# Reshaping an antibody against a bacterial Archease domain

The target was a bacterial Archease domain-containing protein.

Target sequence: MSFYESIDDITADAGIRVRGSSVEEVICKAILATFNEITNIEVIEPEEEYILEVRSSLPYSLADIINEALVLHESKGFVAKECHVLELKEHLLRVKLKGGRFDPAKNESRLVIKAATYHRLRLEKEDGSYVAEVIFDI

Starting antibody Fv, with heavy (HC) and light (LC) chains each numbered sequentially: VH: QVQLVQSGAEVKKPGASVKVSCKASGYTFTGFSMHWVRQAPGQGLEWMGRINPFYGGTKYAPRLQDRVTMTRDTSTSTVYMELSSLRSEDTAVYYCARDDGLGFDYWGQGTTVTVSS VL: DVVMTQSPLSLPVTLGQPASISCKSSQSLEDSSGNNQLNWFQQRPGQSPRRLIYWASNRDSGVPDRFSGSGSGTDFTLKISRVEAEDVGVYYCMQDFRFPYTFGQGTRLEIK

In silico complex, binder last:
């Protein structure tokens, strides 16, 4: 019952693919999938909250907002568990993330993600649904 | 700056095919779906289909799916639309349009295709 | 297919006066997050279409604030608060929620 797919294909690219019924759902799934590639977010307690904002356009803003979240992970050990899009416009994406602190003694270490990249980055409409792909620099 | 520059006007006979190009610049070509929309003289807009430029996957309008083919060349950042078995009612201006996920944010200048006997 | 119906099809307006264009869809355009997948385009004489509004009410970058969009579900409206000479052209609504994407018939705005 995974809410996303890991990309680990023959090209050796590492990343995630997410699907949703709105752009906002796909953005949040991509952020949470990024952290689930780092550790099991099911066991994270949402004790901290951050609001992040980027002023780029889709699809670039998807990678940019993930990179802002990865800065929190690097600086504070933050792991996102919950996500809400607060505002999405042509040149603005603002999200609220709730999560906890990564604890190496208790939390699983999966992948080290340095950045979300623009390589193969997409957010595409389907018939009443949306698909996004994000490739990581690891 | 984002630009979509289309190939020049075409005059064709019924039964022929036409291939219109749309060269993109100023952005990451593979990151945005490209759509084709046509407009017959004095008429409204008709969506023809779209192509995913990274994978090459297509979706076509059902009315046209037997006659339209969309392709791309990532090395030149160009999409192509080919319409076969041309009829006089295919006379139109053909536009490419970029989809930013929120709608069509940039349009090409249009390519006039005239089908006459 | 989702049918998009615009009214009026012809809209003569006096300079400086407001204009209003209706667009109705045969199905709801509202996604699971409450955003309506409805666009408005302006096509000036001899030009390519230009995006004015996305998601029913959001103005595209560089679009004057005299243009506004409203509505939800199946009923949508484009308003111009004070028509200027450069507003002459044809206005189209388009839904991009369901394939095939479909346009309204267009509304020709003219200065009388």
């Amino acid at each position: 019952m995974s809410f996303y797919e890991s990309i680990d294909d023959i090209t050796a690219d590492a990343g995630i693919r997410v699907r949703g019924s709105s752009v906002e759902e796909v953005i949040c799934k991509a952020i949470l999938a990024t952290f689930n590639e780092i550790t099991n977010i099911e066991v994270i307690e949402p004790e901290e909250e951050y609001i992040l904002e980027v002023r780029s356009s889709l699809p670039y803003s998807l990678a940019d907002i993930i990179n802002e979240a990865l800065v929190l992970h690097e600086s504070k050990g933050f792991v996102a568990k919950e996500c809400h899009v607060l505002e999405l416009k042509e040149h603005l994406l603002r999200v609220k993330l709730k999560g906890g602190r990564f604890d190496p003694a208790k939390n699983e270490s999966r992948l080290v993600i340095k950045a979300a990249t623009y390589h193969r980055l997409r957010l595409e409409k389907e018939d009443g649904s949306y698909v996004a792909e994000v490739i990581f620099d690891i | 700056q984002v630009q979509l520059v289309q190939s020049g006007a075409e005059v064709k006979k019924p039964g022929a095919s036409v291939k219109v190009s749309c060269k993109a610049s100023g952005y990451t070509f593979t990151g945005f779906s490209m759509h084709w929309v046509r407009q017959a003289p004095g008429q409204g807009l008709e969506w023809m289909g779209r192509i995913n430029p990274f994978y090459g996957g297509t979706k076509y309008a059902p009315r046209l799916q037997d006659r339209v083919t969309m392709t791309r060349d990532t090395s030149t950042s160009t999409v192509y639309m080919e319409l076969s078995s041309l009829r006089s009612e295919d006379t139109a201006v053909y536009y490419c349009a970029r989809d930013d996920g929120l709608g069509f944010d940039y349009w090409g200048q249009g390519t006039t295709v005239t089908v006459s006997s | 297919d989702v049918v998009m119906t615009q009214s009026p099809l012809s809209l003569p307006v006096t300079l400086g006066q407001p204009a209003s264009i209706s667009c109705k869809s045969s199905q709801s355009l509202e996604d699971s997050s409450g955003n309506n997948q409805l666009n408005w385009f302006q096509q000036r004489p001899g030009q390519s279409p230009r995006r004015l509004i996305y998601w029913a009410s959001n103005r595209d970058s560089g679009v004057p604030d005299r243009f506004s969009g409203s509505g939800s579900g199946t009923d949508f409206t484009l308003k111009i608060s004070r028509v200027e000479a450069e507003d002459v052209g044809v206005y189209y609504c388009m839904q991009d929620f369901r394939f095939p994407y479909t346009f309204g018939q267009g509304t020709r705005l003219e200065i009388k």

All structures and outcomes here were computed, so the effect of each substitution is a prediction and not a measurement.

## The light-chain surface and CDR-H1

As a result of LC Ser33→Asn + LC Arg98→Thr, a great deal of predicted affinity was lost. In the starting design, LC Ser33 in CDR-L1 hydrogen-bonded to target Ser22 and Glu24, while LC Arg98 in CDR-L3 rested against target Gly128. The candidate could not be placed on the target with confidence, so its contacts offered no explanation, and neither substitution could be blamed alone.

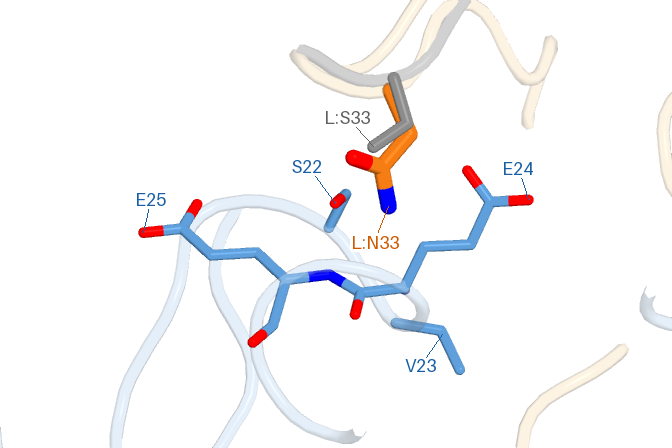
LC Ser33→Asn, overlaid on the earlier pose near target Ser22 and Glu24, with the old side chain in gray, the new one in orange and target residues in blue. Here and below, any dashes link polar atoms that lie close in one sampled model; the text counts only contacts that most of the models share.

Benchmarked against the incumbent, meaning the best design so far, HC Phe32→Tyr + LC Asp31→Tyr ranked far lower for predicted binding. HC Phe32 in CDR-H1 had lain against target Pro59 and Tyr60, and LC Asp31 in CDR-L1 against target Ser22. One substitution added a hydroxyl to a nonpolar ring, and the other replaced a small acid with a bulky aromatic. Either might have disturbed the fit, but no reliable pose emerged to show how.

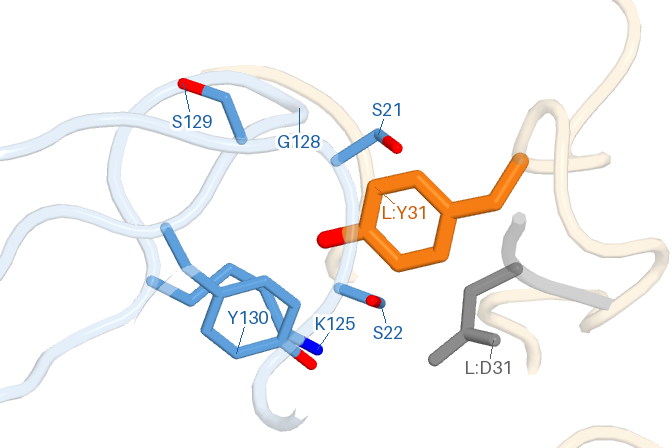
LC Asp31→Tyr, with target Ser21, Ser22, Gly128 and Tyr130.

With LC Asn35→Pro + LC Tyr54→Pro, the antibody was expected to bind far less avidly. LC Asn35 had hydrogen-bonded to target Glu24. LC Tyr54, a framework residue, had touched target Lys89 and Glu90 and bonded to the latter's backbone. Proline cannot supply those side-chain hydrogen bonds and also constrains the backbone. Both are plausible costs, although the modelled complex was too uncertain to confirm either.

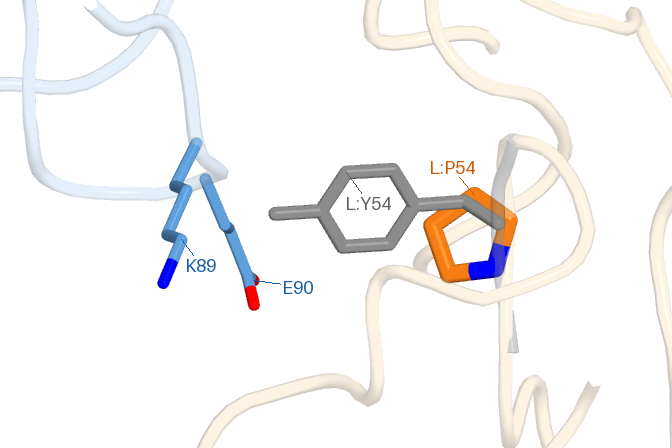
LC Tyr54→Pro, overlaid on the earlier pose beside target Lys89 and Glu90.

Swapped into the incumbent, HC Ser33→Arg + LC Tyr54→Glu severely impaired predicted binding. HC Ser33 had hydrogen-bonded to target Glu124, whereas arginine merely leaned on it, forming no salt bridge. LC Glu54 scarcely reached target Lys89 and Glu90, giving up the tyrosine's packing and backbone bond while bringing one acid near another. New hydrogen bonds from LC Asn58 and LC Ser61 apparently did not make up for the pair.

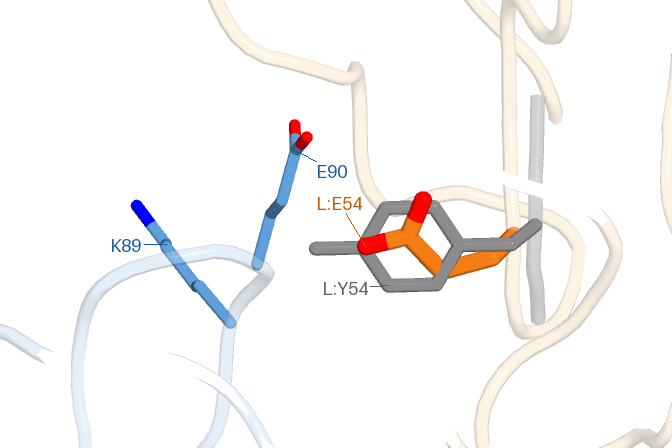
LC Tyr54→Glu, with target Lys89 and Glu90.

## CDR-L3, CDR-H3 and the target's Asp127 turn

After LC Phe99→Lys, the antibody was predicted to bind much more loosely. The CDR-L3 phenylalanine had covered target Glu126 and Asp127, with its backbone hydrogen-bonded to the latter. Lysine might look a natural partner for two acids, yet this candidate had no dependable pose. The ring's broad surface probably served here better than a flexible positive charge.

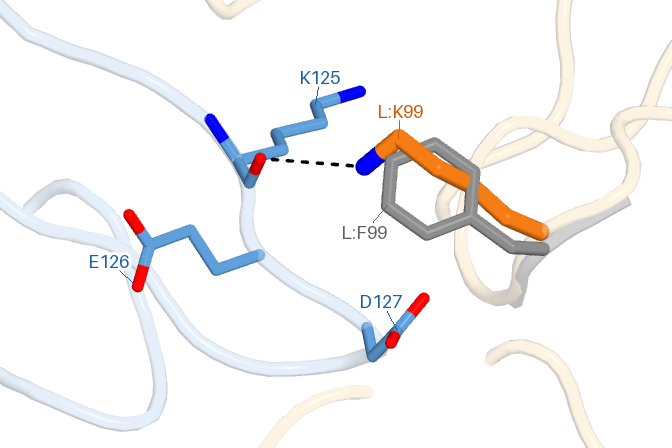
LC Phe99→Lys, with target Lys125, Glu126 and Asp127.

Relative to the incumbent, HC Gly101→Val + LC Phe99→Tyr seemed to favor complex formation in the prediction, and both were carried forward. HC Gly101 in CDR-H3 had only grazed the target, while valine reached target Leu123 and Tyr130, suitable partners for a nonpolar side chain. LC Tyr99 preserved the earlier ring's contacts. Nearby, LC Arg98 gained a hydrogen bond to the backbone of target Asp127, and HC Leu102 eased away from target Leu58. The valine's packing was a tempting explanation, but neither substitution was tested alone.

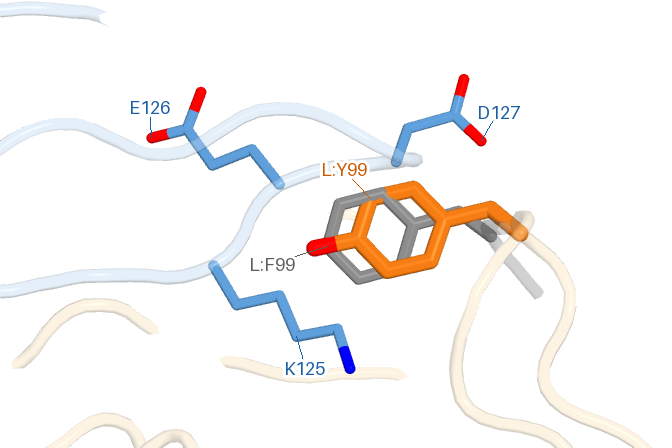
LC Phe99→Tyr, with target Lys125, Glu126 and Asp127.

## Around target Glu24 and Glu90

As a result of LC Ser33→Lys, predicted affinity was neither appreciably gained nor lost, and the incumbent stayed. Lysine still touched target Glu24, without forming a salt bridge. The serine's hydrogen bond to target Ser22 disappeared, as did LC Asp31's contact with that residue, suggesting that these interactions were dispensable in this setting.

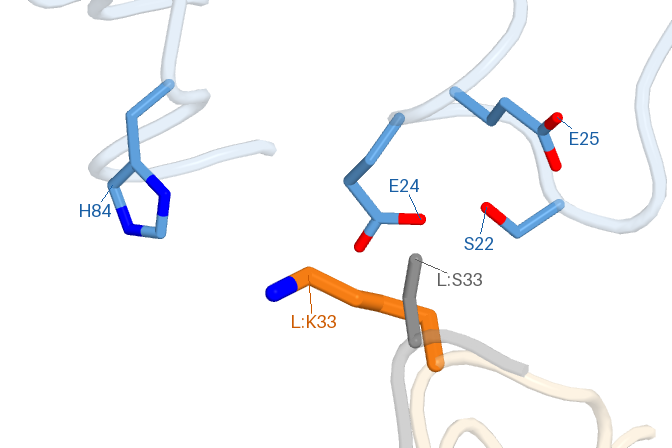
LC Ser33→Lys, with target Ser22, Glu24, Glu25 and His84.

Benchmarked against the incumbent, LC Ser61→Thr ranked about equally for predicted binding and was not kept. This CDR-L2 position already bonded to target Glu90 through its backbone, and threonine added a side-chain hydrogen bond. Such a bond may bring little when it simply replaces bonds that both partners would otherwise make with water.

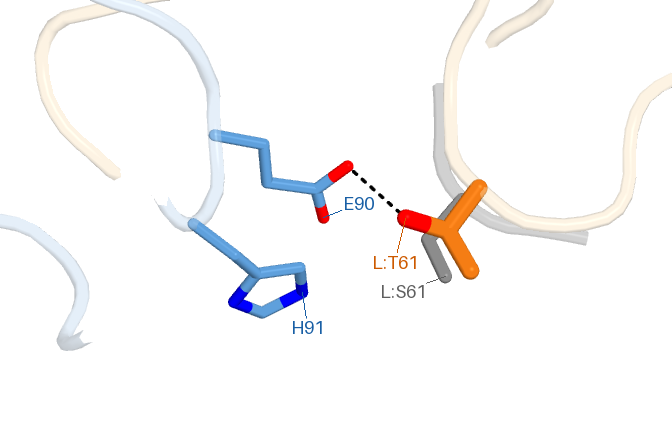
LC Ser61→Thr, with target Glu90 and His91.

## The loops surrounding target Lys125

With LC Asp31→Met + LC Tyr99→Lys, the antibody was modelled as binding far less avidly. LC Met31 lay against target Gly128 and Tyr130, where aspartate had touched target Ser22. LC Lys99 formed a salt bridge with target Asp127 but no longer covered Glu126. Meanwhile, LC Ser33 lost its contacts, and LC Phe97 lost its backbone bond to target Gly128. The two effects could not be separated, although the result agreed with the earlier lysine at LC position 99.

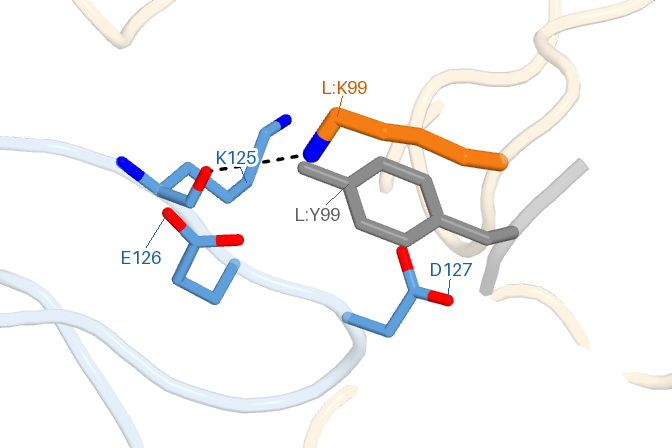
LC Tyr99→Lys, with target Lys125, Glu126 and Asp127.

Swapped into the incumbent, HC Leu102→Glu sharply weakened computed binding. The CDR-H3 leucine had only brushed target Leu58, Lys89 and Glu90, and glutamate made little contact either. The losses appeared elsewhere: target Glu90 lost its salt bridge with LC Arg51 and its packing with LC Tyr54. With HC Asp100 and LC Asp60 already close, another acid may have pushed that target glutamate away. Its separation from HC Asp100 fitted this reading.

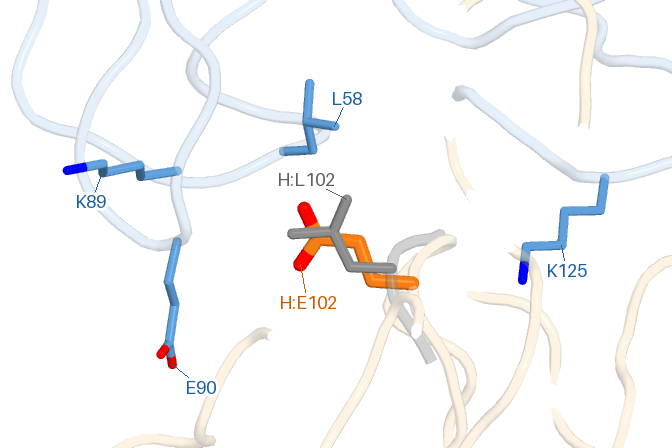
HC Leu102→Glu, with target Leu58, Lys89, Glu90 and Lys125.

After LC Phe97→Trp, the antibody was predicted to bind more tightly, and this candidate became the incumbent. Phenylalanine had contacted only target Gly128. Tryptophan kept that packing and the backbone-to-backbone hydrogen bond while extending to target Lys125 and Tyr130, so the larger ring probably covered unused surface. LC Ser32 also gained a bond to the backbone of target Ser21. The improvement came despite LC Asp31 nearing the like-charged target Glu24 and LC Arg98 losing its bond to target Asp127.

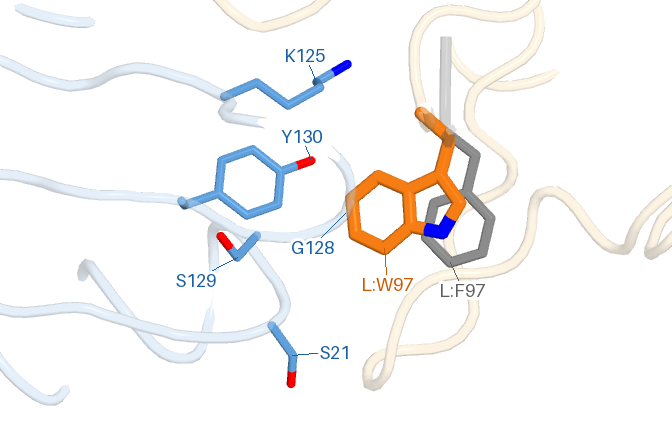
LC Phe97→Trp, with target Lys125, Gly128 and Tyr130.

Relative to the incumbent, LC Trp97→Thr seemed to disfavor the modelled complex. Threonine retained the backbone bond to target Gly128 but lost the ring's packing against target Lys125, Gly128 and Tyr130. This supported the idea that side-chain surface mattered here, beyond what the backbone provided.

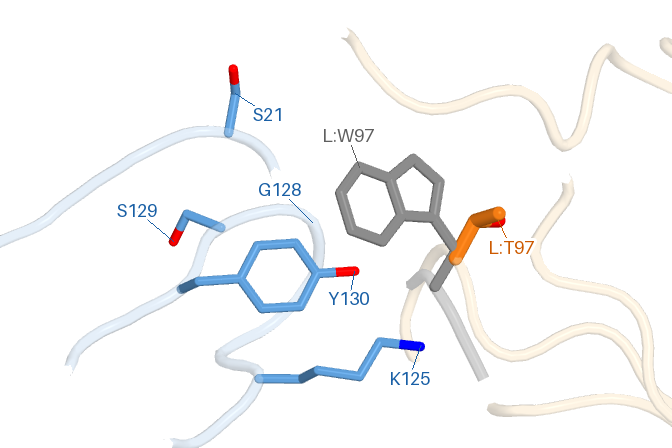
LC Trp97→Thr, with target Lys125, Gly128 and Tyr130.

As a result of HC Arg50→Gln + LC Trp97→Ser, predicted affinity was lost. HC Arg50 in CDR-H2 made only glancing contact with target Glu124 and Glu126 in this comparison, and glutamine hardly reached target Lys125. LC Ser97 gave up both the tryptophan's packing and its backbone bond, and HC Tyr55 lost a hydrogen bond to target Arg120. The outcome resembled that of the threonine candidate, though removing the arginine's charge may also have contributed.

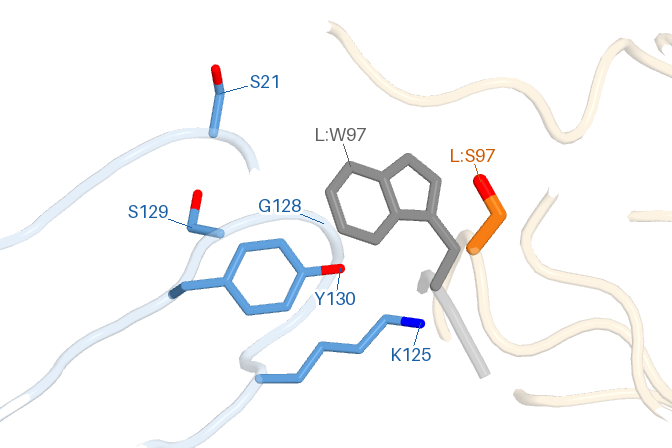
LC Trp97→Ser, with target Lys125, Gly128 and Tyr130.

## CDR-H1 and the target's Pro59–Tyr60 patch

Benchmarked against the incumbent, HC Gly31→Ile ranked higher for predicted binding and was carried forward. Glycine, lacking a side chain, had scarcely met target Pro59 and Leu121. Isoleucine settled against both and against target Tyr60, while HC Phe54 gained contact with target His119. Covering this largely nonpolar patch apparently outweighed losses elsewhere, including the hydrogen bond from HC Ser33 to target Glu124.

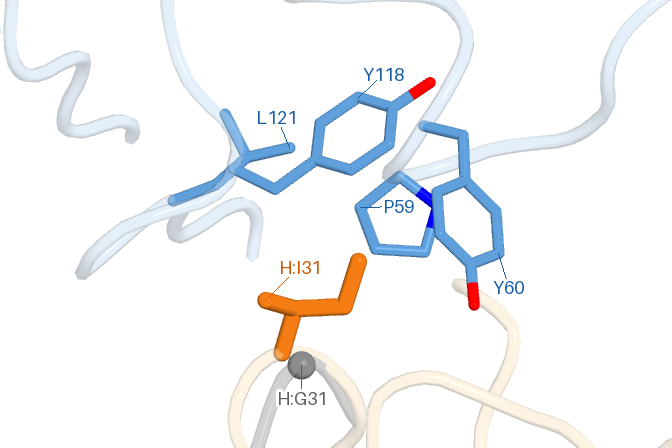
HC Gly31→Ile, with target Pro59, Tyr60, Tyr118 and Leu121.

With HC Phe32→Leu, the antibody was expected to bind less avidly. Phenylalanine had spanned target Pro59 and Tyr60, but leucine reached only the proline. HC Thr28 also lost its packing and backbone hydrogen bond with target Tyr60. Being hydrophobic seemed insufficient here: the ring's size and flat shape probably helped hold the loop against the tyrosine.

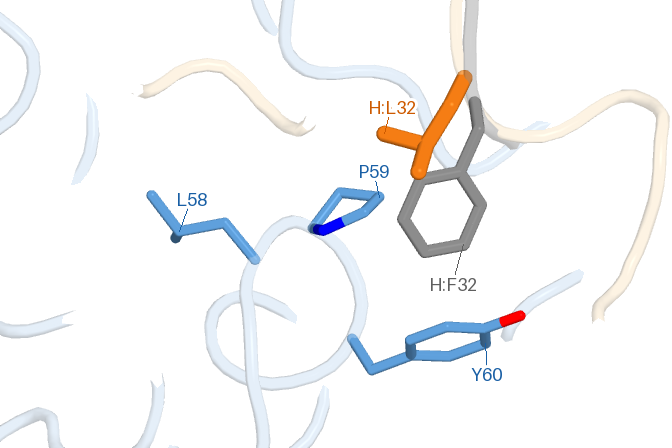
HC Phe32→Leu, with target Leu58, Pro59 and Tyr60.

## CDR-H2 along target His119 to Glu126

Swapped into the incumbent, HC Phe54→Tyr did not noticeably alter predicted binding, so phenylalanine stayed. Both rings rested on target His119 and Arg120, and the added hydroxyl found no hydrogen-bond partner on the target. At target Glu124, HC Ser33 regained its hydrogen bond while HC Asn52 lost its packing, with no evident net effect.

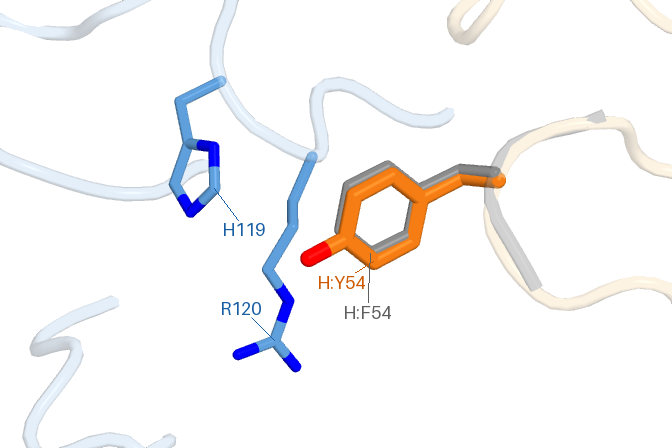
HC Phe54→Tyr, with target His119 and Arg120.

After HC Arg50→Lys, the antibody was predicted to bind much as before, and the incumbent was retained. Arginine formed a salt bridge with target Glu124 in this design. Lysine preserved it and added a hydrogen bond to the backbone of target Lys125. Either positive side chain seemed adequate, and the extra bond brought no clear benefit.

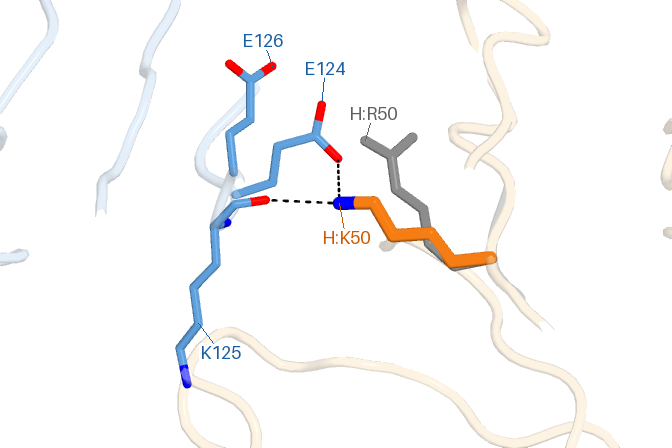
HC Arg50→Lys, with target Glu124, Lys125 and Glu126.

## The interface as a whole

The best design carried HC Gly31→Ile + HC Gly101→Val + LC Phe97→Trp + LC Phe99→Tyr. It ranked far above the starting antibody for predicted binding, and its interface was modelled with confidence.

Final sequence: VH: QVQLVQSGAEVKKPGASVKVSCKASGYTFTIFSMHWVRQAPGQGLEWMGRINPFYGGTKYAPRLQDRVTMTRDTSTSTVYMELSSLRSEDTAVYYCARDDVLGFDYWGQGTTVTVSS VL: DVVMTQSPLSLPVTLGQPASISCKSSQSLEDSSGNNQLNWFQQRPGQSPRRLIYWASNRDSGVPDRFSGSGSGTDFTLKISRVEAEDVGVYYCMQDWRYPYTFGQGTRLEIK

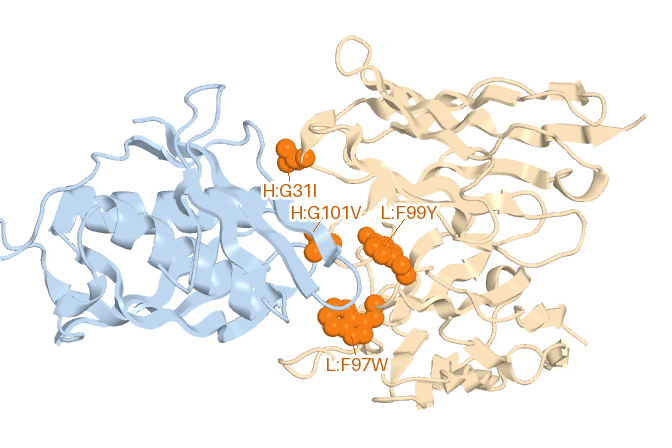
The final complex, with the target in pale blue, the antibody in pale orange and side chains that differ from the start as orange spheres.

The predictions favored adding nonpolar contact around an existing polar network. The clearest gains came from isoleucine at HC 31, against target Pro59, Tyr60 and Leu121, and tryptophan at LC 97, against target Gly128 and Tyr130. Valine at HC 101 and tyrosine at LC 99 were favored as a pair. An aromatic ring was preferred over leucine at HC 32 and over lysine at LC 99, while phenylalanine and tyrosine served equally at HC 54.

The polar network included salt bridges from HC Arg50 to target Glu124, from LC Arg51 to target Glu90 and from LC Asp96 to target Lys125. Lysine also served at HC 50. HC Thr28, Asn52 and Tyr55 and LC Asn35, Gln37 and Tyr54 supplied hydrogen bonds, although their individual worth was never isolated.

The predictions argued against shrinking the rings at HC 32 and LC 97, placing an acid at HC 102, or trading the ring at LC 99 for lysine merely because the target was acidic there. Pairs that replaced LC Tyr54 or put a bulky residue at LC 31 also fared badly, with the blame unresolved. Extra hydrogen bonds at LC 61 and HC 50 changed little. On this target, the predictions chiefly favored keeping the aromatic contacts and extending side chains onto nearby nonpolar surface.